# Side-chain variants of a minibinder against the copper chaperone PCu(A)C

A surface built largely from alanine, proline and methionine offers a binder little charge to recognize, so shape and exposed backbone must supply much of the specificity. The site examined here, on the copper chaperone PCu(A)C from Sphingomonadales, posed that problem. It combined strands bearing methionine and histidine with loops of mostly small residues.

Target sequence: MNRSIWPALALALAALGPTGCSGGADETTAPSDPAAPEGISVTDGRMSLPPVAGNPAAVYFTITNAGTKDMFIRSAFVDGAGTATLHMMATWDRKADMQEITQQPVRAGETVKFAPGGLHVMVSDLDPSLVAGGTTEVTLTFAGGDKVSFPVEILAAGDAR

Starting minibinder, 71 residues: GPTPADLDRFLRRFDRERLERYLEEVPLSQFRFFYKQLKRHLDGKDRRGEITEEEREILRQLERKYREYFG

Backbone model:
Amino acid sequence: MNRSIWPALALALAALGPTGCSGGADETTAPSDPAAPEGISVTDGRMSLPPVAGNPAAVYFTITNAGTKDMFIRSAFVDGAGTATLHMMATWDRKADMQEITQQPVRAGETVKFAPGGLHVMVSDLDPSLVAGGTTEVTLTFAGGDKVSFPVEILAAGDAR
Amino acid sequence: GPTPADLDRFLRRFDRERLERYLEEVPLSQFRFFYKQLKRHLDGKDRRGEITEEEREILRQLERKYREYFG
Repeated sequence: MNRSIWPALALALAALGPTGCSGGADETTAPSDPAAPEGISVTDGRMSLPPVAGNPAAVYFTITNAGTKDMFIRSAFVDGAGTATLHMMATWDRKADMQEITQQPVRAGETVKFAPGGLHVMVSDLDPSLVAGGTTEVTLTFAGGDKVSFPVEILAAGDAR
Repeated sequence: GPTPADLDRFLRRFDRERLERYLEEVPLSQFRFFYKQLKRHLDGKDRRGEITEEEREILRQLERKYREYFG
């Protein structure tokens, strides 16, 4: 039946009503991947599209290791893209240059930000379905083979808040 | 990489405020490639007498940022 003007809370779950995955409490809780290594969580995932189609995008996020083992990000995969590589800004007096890195530590008790001006995942060969306002999934692979997956919001160039 | 048509599409849809925000956020190596692509394209248009004043201004803005970071 067509229910064009009802609030979404009315029909998500029959007996339980609006207690689904959305709500104010979910906004304060970091997303978690149940297959993720113990203590690993990722928040604030987003992908900034290039201003010119055909150029690379950038992925940003915050990763926390509340566990007891040091973890090392070795690679990334972005659903709908051909390649993804880890990069950081390297600064030499008044000259900044981006360099590809082969791994990124997330030591026990550490929080690492991938943010504009620092660390990011460079993403190339984007499928046309990756458009601003959409979402996709990023998977990080750690040394030793463990993985974490998290959603990223796709943003137009200049909107990577 | 971008085609000449992709670059012209960007130039037609140019938004100065959005470009300024992008320039403050973009990884520098991505900016370097973007600047060089656009400069090559616009230098070609200039040789053919096809570059507009707005396009010259965009290129000047990018060139100032390029010199700031890469000398």

All structures were computer models, and all effects on binding were predicted from them rather than measured. Each design carried one mutation and was compared with the baseline, the best design up to that point.

At the start, binder helices 1 and 3 met the target's Pro51–Pro56 loop, while helix 2 lay along its Ala156–Ala160 loop. The beginning of helix 3 and the preceding binder loop rested on the target's strands.

## The binder's N-terminus and helix 3

The Pro2Leu mutation seemed to hurt predicted binding, and the starting design remained the baseline. In the binder's N-terminal loop, Pro2 had rested against target Val52, Gly54 and Asn55, whereas the leucine could not be placed reliably. Proline restricts its own backbone and may have held this end of the chain in position.

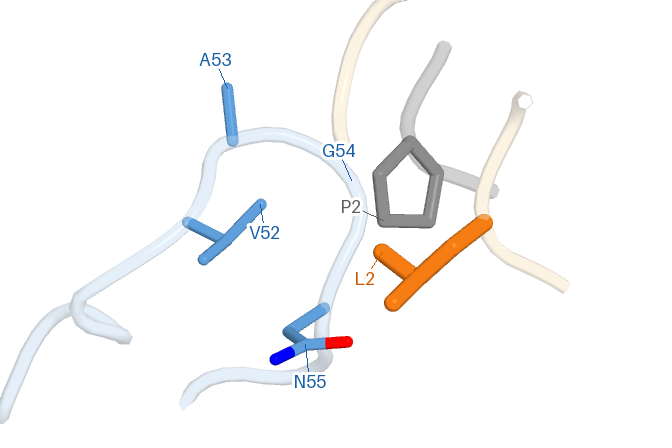
Pro2Leu, with the old side chain in gray, the new one in orange, and target Val52, Ala53, Gly54 and Asn55 in blue. These views use one predicted model apiece and draw its polar contacts as dashes; the text follows the consensus of the predictions, so the two can differ.

For the Gln30Ile variant, the computed strength of binding grew, and this design became the baseline. Gln30, in helix 3, had contacted target Pro56 and Met122; isoleucine kept both and added Ala58. A branched hydrocarbon probably suited this nonpolar patch better than an amide, which is costly to bury unpaired. Elsewhere, binder Phe33 reached target Met122, binder Tyr69 reached target Ala96, and binder Glu25 gained a hydrogen bond to the backbone of target Asp159.

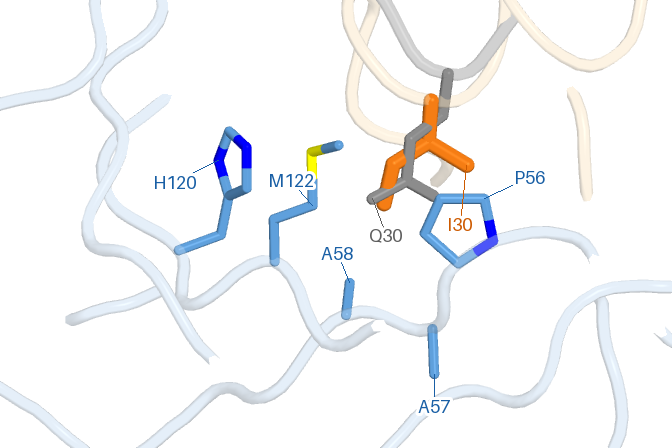
Gln30Ile with target Pro56, Ala57, Ala58, His120 and Met122.

## Helix 1 and the adjoining loop

Predicted affinity after Phe10Ala stood above that of the baseline, and the mutation was carried forward with Gln30Ile. From helix 1, alanine touched target Pro51 and Val52, as phenylalanine had. The gain came even though binder Pro2 lost contact with target Gly54 and Asn55, and binder Leu28 with target Ala96. A methyl group may have let the helix sit more comfortably against the target loop.

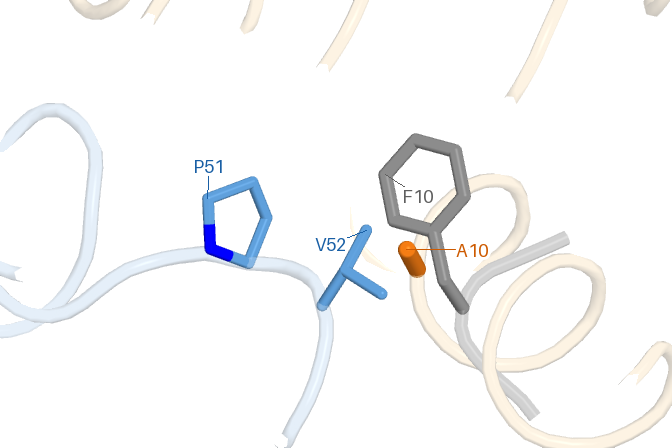
Phe10Ala beside target Pro51 and Val52.

The Asp6Met variant was expected to bind far less tightly than the baseline and was set aside. Asp6, in helix 1, had only grazed target Val52 and Ala53, while methionine packed against Ala53. That firmer contact did not explain the loss. Aspartate near the start of a helix can stabilize it, so the cost may have arisen within the binder.

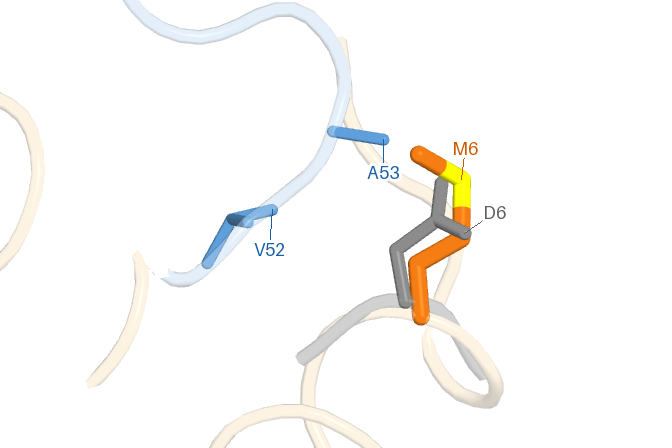
Asp6Met beside target Val52 and Ala53.

The Asp15Arg variant of this binder was modelled as binding much more weakly than the baseline and was dropped. Neither residue, in the loop after helix 1, made lasting contact with the target, although binder Ala10 lost its contact with target Val52. Reversing the charge among several binder arginines may have disturbed the loop and shifted the helix.

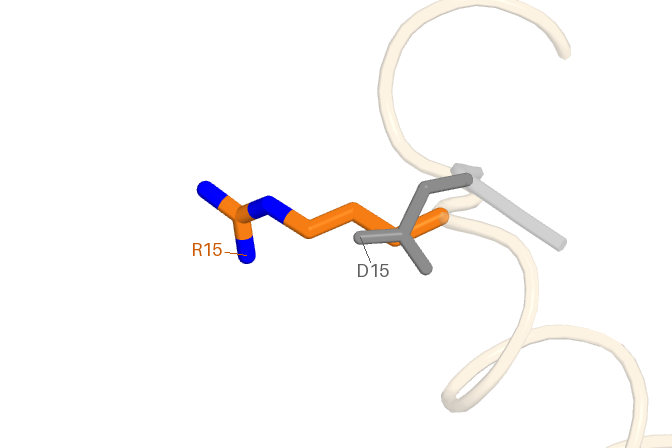
Asp15Arg, with no target residue near enough to be drawn.

The Ala10Leu mutation appeared to hurt predicted binding severely, so alanine stayed. Where Ala10 had sat against target Pro51 and Val52, leucine had no well-defined placement. This was consistent with limited room between helix 1 and the target loop.

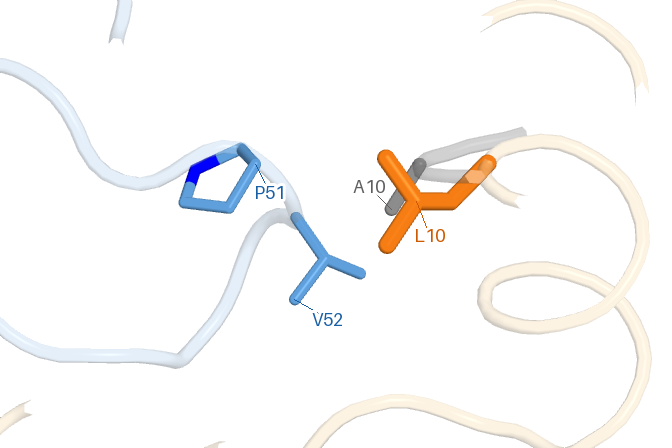
Ala10Leu with target Pro51 and Val52.

For the Ala10Trp variant, the computed strength of binding shrank sharply, and the baseline held. Tryptophan still contacted target Pro51 and Val52, and the contacts that binder Pro2 and Leu28 had lost with Phe10Ala returned. However, binder Phe14 left target Pro51, and hydrogen bonds disappeared from binder Arg21 to the target Gly158 backbone and from binder Gln37 to target Asn55. With phenylalanine, leucine and tryptophan all ranking below alanine, bulk here probably compromised the surrounding fit.

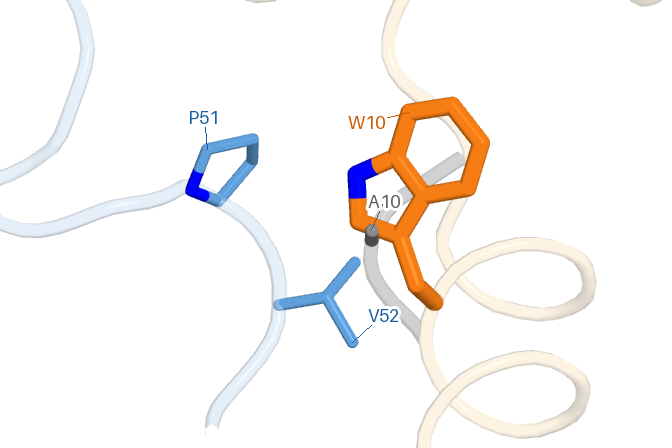
Ala10Trp with target Pro51 and Val52.

## The target's loops and the interface rim

Modelled affinity after Glu25Tyr stood far below that of the baseline, and glutamate was retained. At the end of helix 2, Glu25 had hydrogen-bonded to target Ser48, to the backbone of target Gly158, Asp159 and Ala160, and through its own backbone to target Tyr60. Tyrosine merely brushed target Tyr60 and Pro116. Its bulky ring presumably could not reproduce the polar network formed around the glutamate.

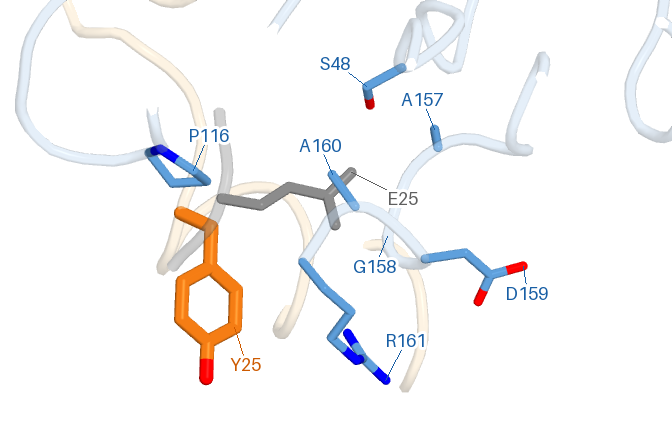
Glu25Tyr with target Ser48, Pro116 and the Ala157–Arg161 segment.

The Phe34Val variant was predicted to bind much less tightly than the baseline and was not kept. From helix 3, Phe34 had covered target Pro51 and Val52. Valine lost both and leaned on target Asn55, while binder Ile30 gained target Ala57. The short, β-branched side chain probably fitted poorly, offering only hydrocarbon to a polar amide.

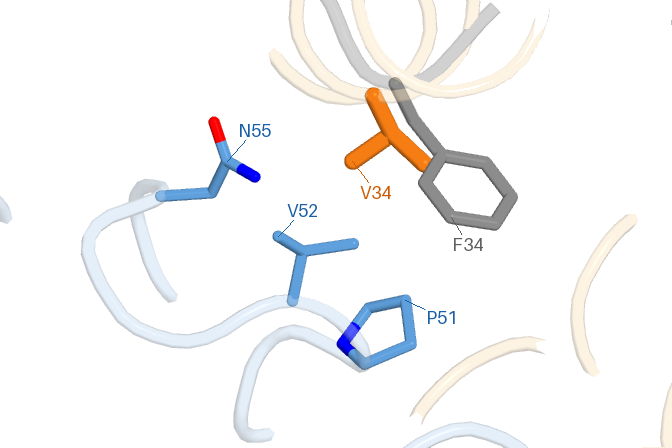
Phe34Val with target Pro51, Val52 and Asn55.

With Glu68His, the binder was computed to bind about as tightly as the baseline, which stayed in place. Glu68, in helix 4, had no persistent target contact, and histidine only skimmed target Arg94. Binder Phe14 and Tyr22 gained contacts with target Ala157 and Gly158, respectively, while binder Leu7 and Ala10 lost target Val52. These shifts may have offset one another.

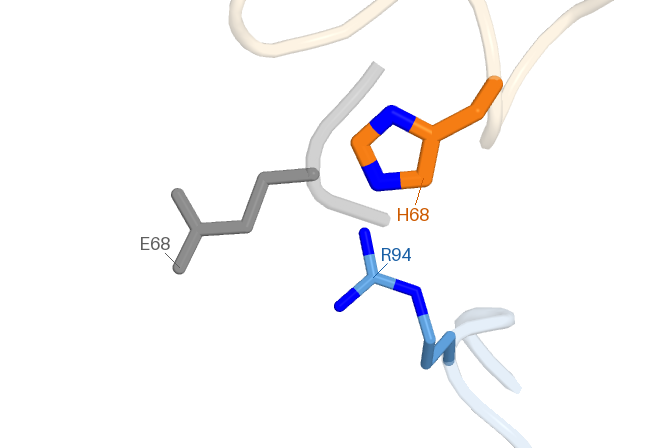
Glu68His near target Arg94, with the old binder superimposed on the new pose.

The Glu24Asp mutation seemed to do little to predicted binding and was not adopted. Glu24, in helix 2, had lain just within reach of target Pro116, and aspartate made similarly faint contact with target Pro116 and Arg161. Shortening a peripheral side chain while preserving its charge apparently mattered little.

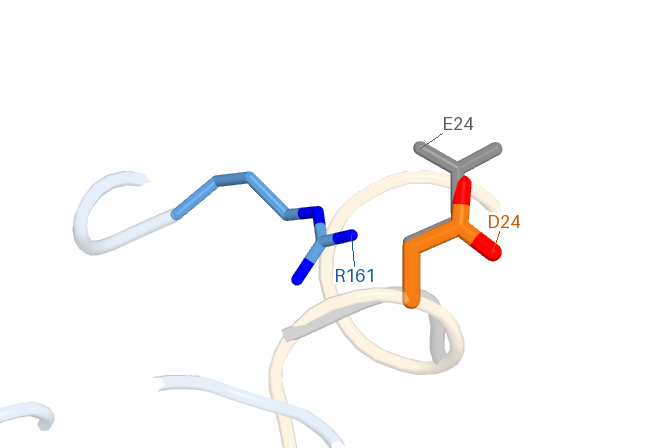
Glu24Asp near target Arg161.

For the Phe34Asp variant, the predicted strength of binding grew, and the mutation joined Phe10Ala/Gln30Ile in the baseline. Aspartate gave up target Val52 but kept Pro51 and formed a hydrogen bond to Asn55. Valine had managed neither, suggesting that the benefit came from a polar partner for the amide rather than from smaller size alone.

The interface also shifted elsewhere. Binder Asp6, Arg18 and Arg21 gained contacts with target Ala53, Gly158 and Ala160, respectively. Binder Arg18 and Tyr22 lost their interactions with target Ala157, and binder Glu25 its hydrogen bond to target Ser48.

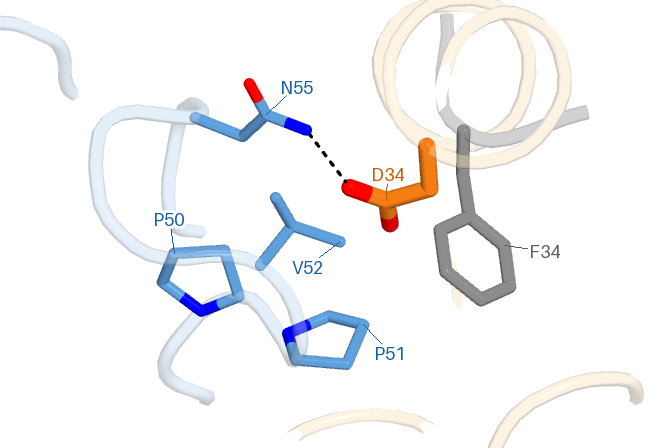
Phe34Asp with target Pro50, Pro51, Val52 and Asn55.

Computed affinity after Arg18Tyr fell far below that of the new baseline, so arginine stayed. In helix 2, Arg18 had touched target Gly158 and formed a salt bridge with Asp159; tyrosine contacted target Ala157 instead. Losing that charge pair was the likely cost, although binder Arg21 picked up a salt bridge to the same aspartate amid other rearrangements.

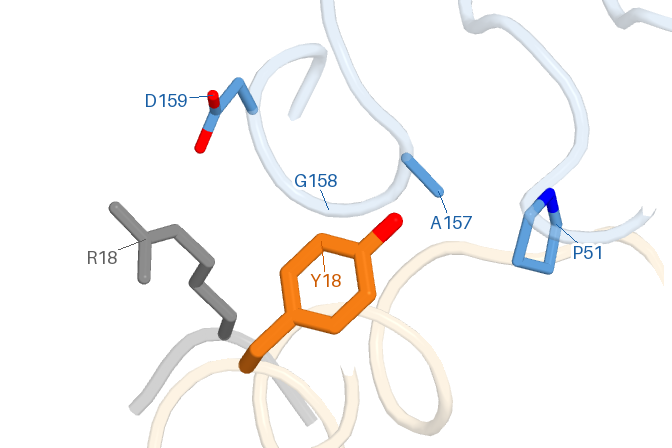
Arg18Tyr with target Pro51, Ala157, Gly158 and Asp159.

## The methionine-bearing strands

The Phe70Glu variant was expected to bind about as well as the baseline and was not carried forward. Phe70, in helix 4, had rested on target Met98, whereas glutamate scarcely reached target Lys95. Binder Tyr69 gained target Met89, while binder Asp6 and Pro27 lost target Ala53 and Tyr60, respectively. The aromatic contact at position 70 therefore appeared dispensable.

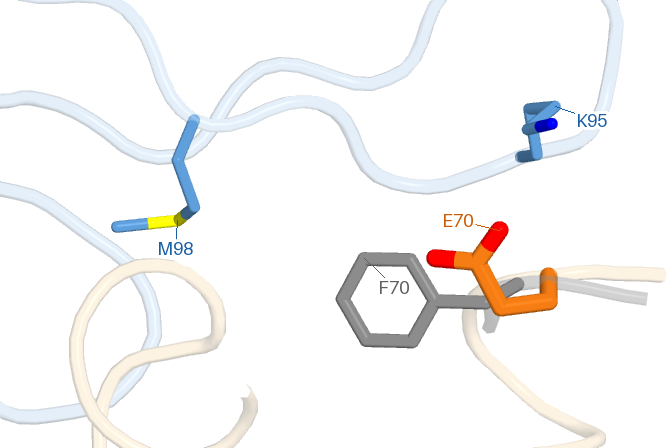
Phe70Glu with target Lys95 and Met98.

The Ser29Glu variant of this binder roughly matched the baseline in predicted affinity, and serine was kept. Near the start of helix 3, Ser29 had hydrogen-bonded to target His120. Glutamate preserved that bond, added another to target His87, and lay against target His87 and Met122. The cost of removing water from a carboxylate may have cancelled the benefit.

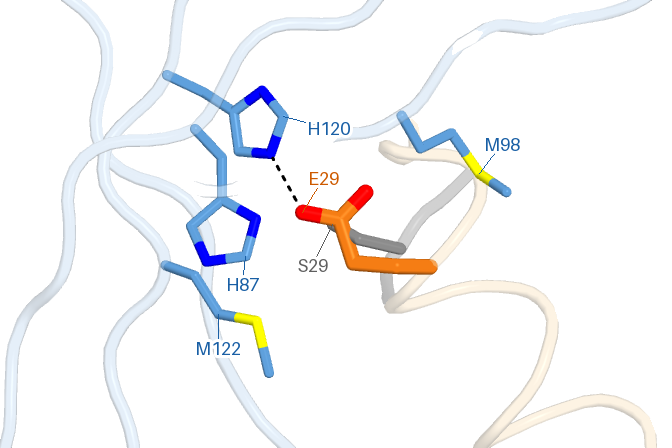
Ser29Glu with target His87, Met98, His120 and Met122.

## The binder arginines around target Asp159

The Arg13Met mutation appeared to leave modelled binding about the same, and the baseline was unchanged. From helix 1, Arg13 had contacted target Ala156, hydrogen-bonded to the Ala157 backbone and formed a salt bridge with Asp159. Methionine instead made nonpolar contacts with target Pro51 and Ala157, while binder Arg18 regained its hydrogen bond to the target Ala157 backbone. Either these compensated, or the original interactions contributed little.

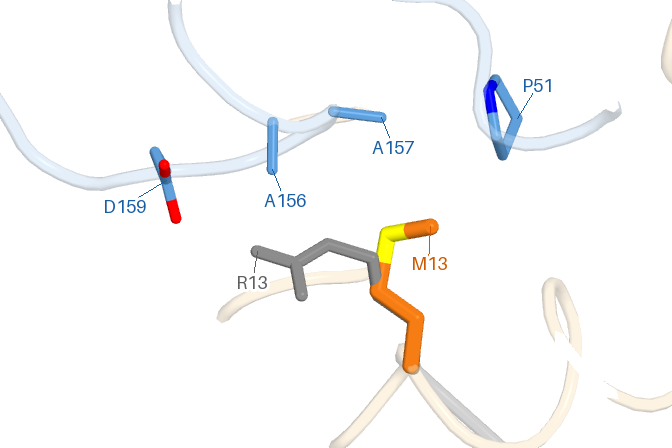
Arg13Met with target Pro51, Ala156, Ala157 and Asp159.

For the Arg13Ala variant, the computed strength of binding persisted, and the baseline again stood. Alanine lost the arginine's interactions with the target loop and formed no stable replacements. This made compensation a less likely explanation for the methionine result. Arg13 probably added little net benefit, as is common for salt bridges exposed to water.

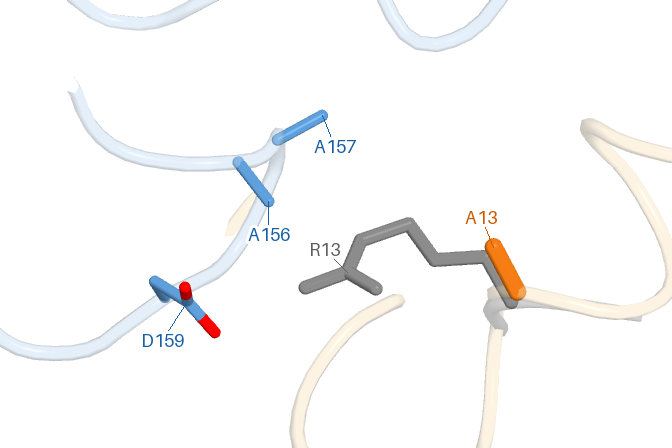
Arg13Ala with target Ala156, Ala157 and Asp159.

Predicted affinity after Arg21Thr stood about level with that of the baseline, and the mutation was not retained. Arg21, in helix 2, had stretched along target Gly158, Asp159 and Ala160 and hydrogen-bonded to the Gly158 backbone. Threonine kept only the packing against Gly158, suggesting that neither the arginine's reach nor its charge was essential.

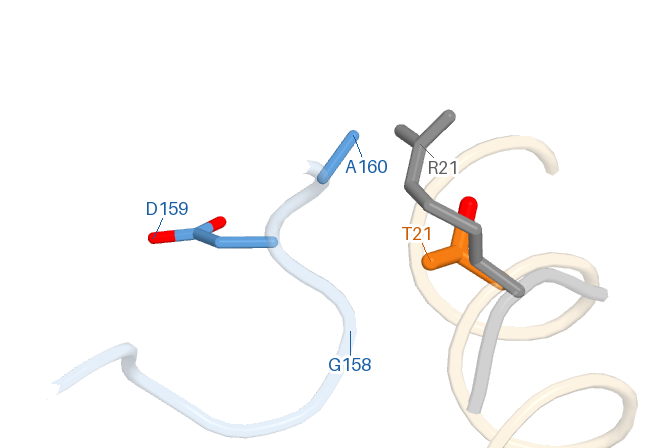
Arg21Thr with target Gly158, Asp159 and Ala160.

## The loop between helices 2 and 3

The Pro27Leu variant was expected to bind far less tightly than the baseline and was rejected. Pro27 had nestled against target Ala58, Tyr60 and His120; leucine kept Ala58 and His120 but lost Tyr60. Nearby, binder Glu25 lost its backbone hydrogen bond to target Tyr60, binder Leu28 its contact with target Met98, and binder Ser29 its hydrogen bond to target His120. The proline ring probably shaped the loop so that these neighbors could engage the strands together.

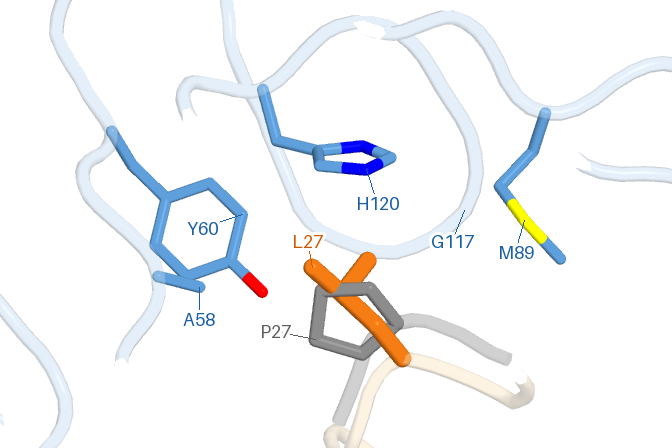
Pro27Leu with target Ala58, Tyr60, Met89, Gly117 and His120.

## The interface as a whole

The highest-ranked design was Phe10Ala/Gln30Ile/Phe34Asp. Its interface was modelled with confidence, and its predicted binding was far better than that of the starting design.

Final sequence: GPTPADLDRALRRFDRERLERYLEEVPLSIFRFDYKQLKRHLDGKDRRGEITEEEREILRQLERKYREYFG

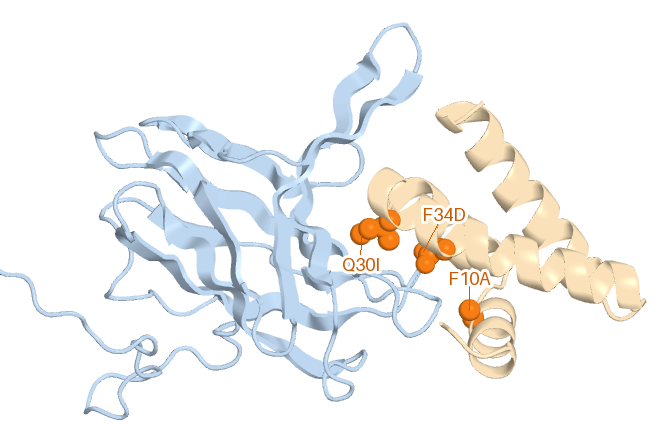
The final complex, with the target in pale blue, the binder in pale orange, and side chains that differ from the start as orange spheres.

On the target's strands and the adjoining Pro56, the predictions favored a nonpolar isoleucine at binder position 30, preceded by a rigid proline at 27. Around target Pro51 and Asn55, they favored a small alanine at binder position 10 and a hydrogen-bonding aspartate at 34. In helix 2, they preferred arginine at 18, paired with target Asp159, and glutamate at 25, although each was compared only with tyrosine, and Glu25 was tested before its contacts shifted.

The predictions disfavored bulk at binder position 10, valine at 34, and leucine in place of Pro2 or Pro27. They also penalized Asp6Met and Asp15Arg heavily, even though those aspartates had little or no target contact when tested. Binder positions 13, 21, 24, 29, 68 and 70 tolerated the individual mutations tried, without clear gain. Overall, the models favored side chains matched to the local space and polarity, on a backbone that held them in place, over those that simply touched more of the target.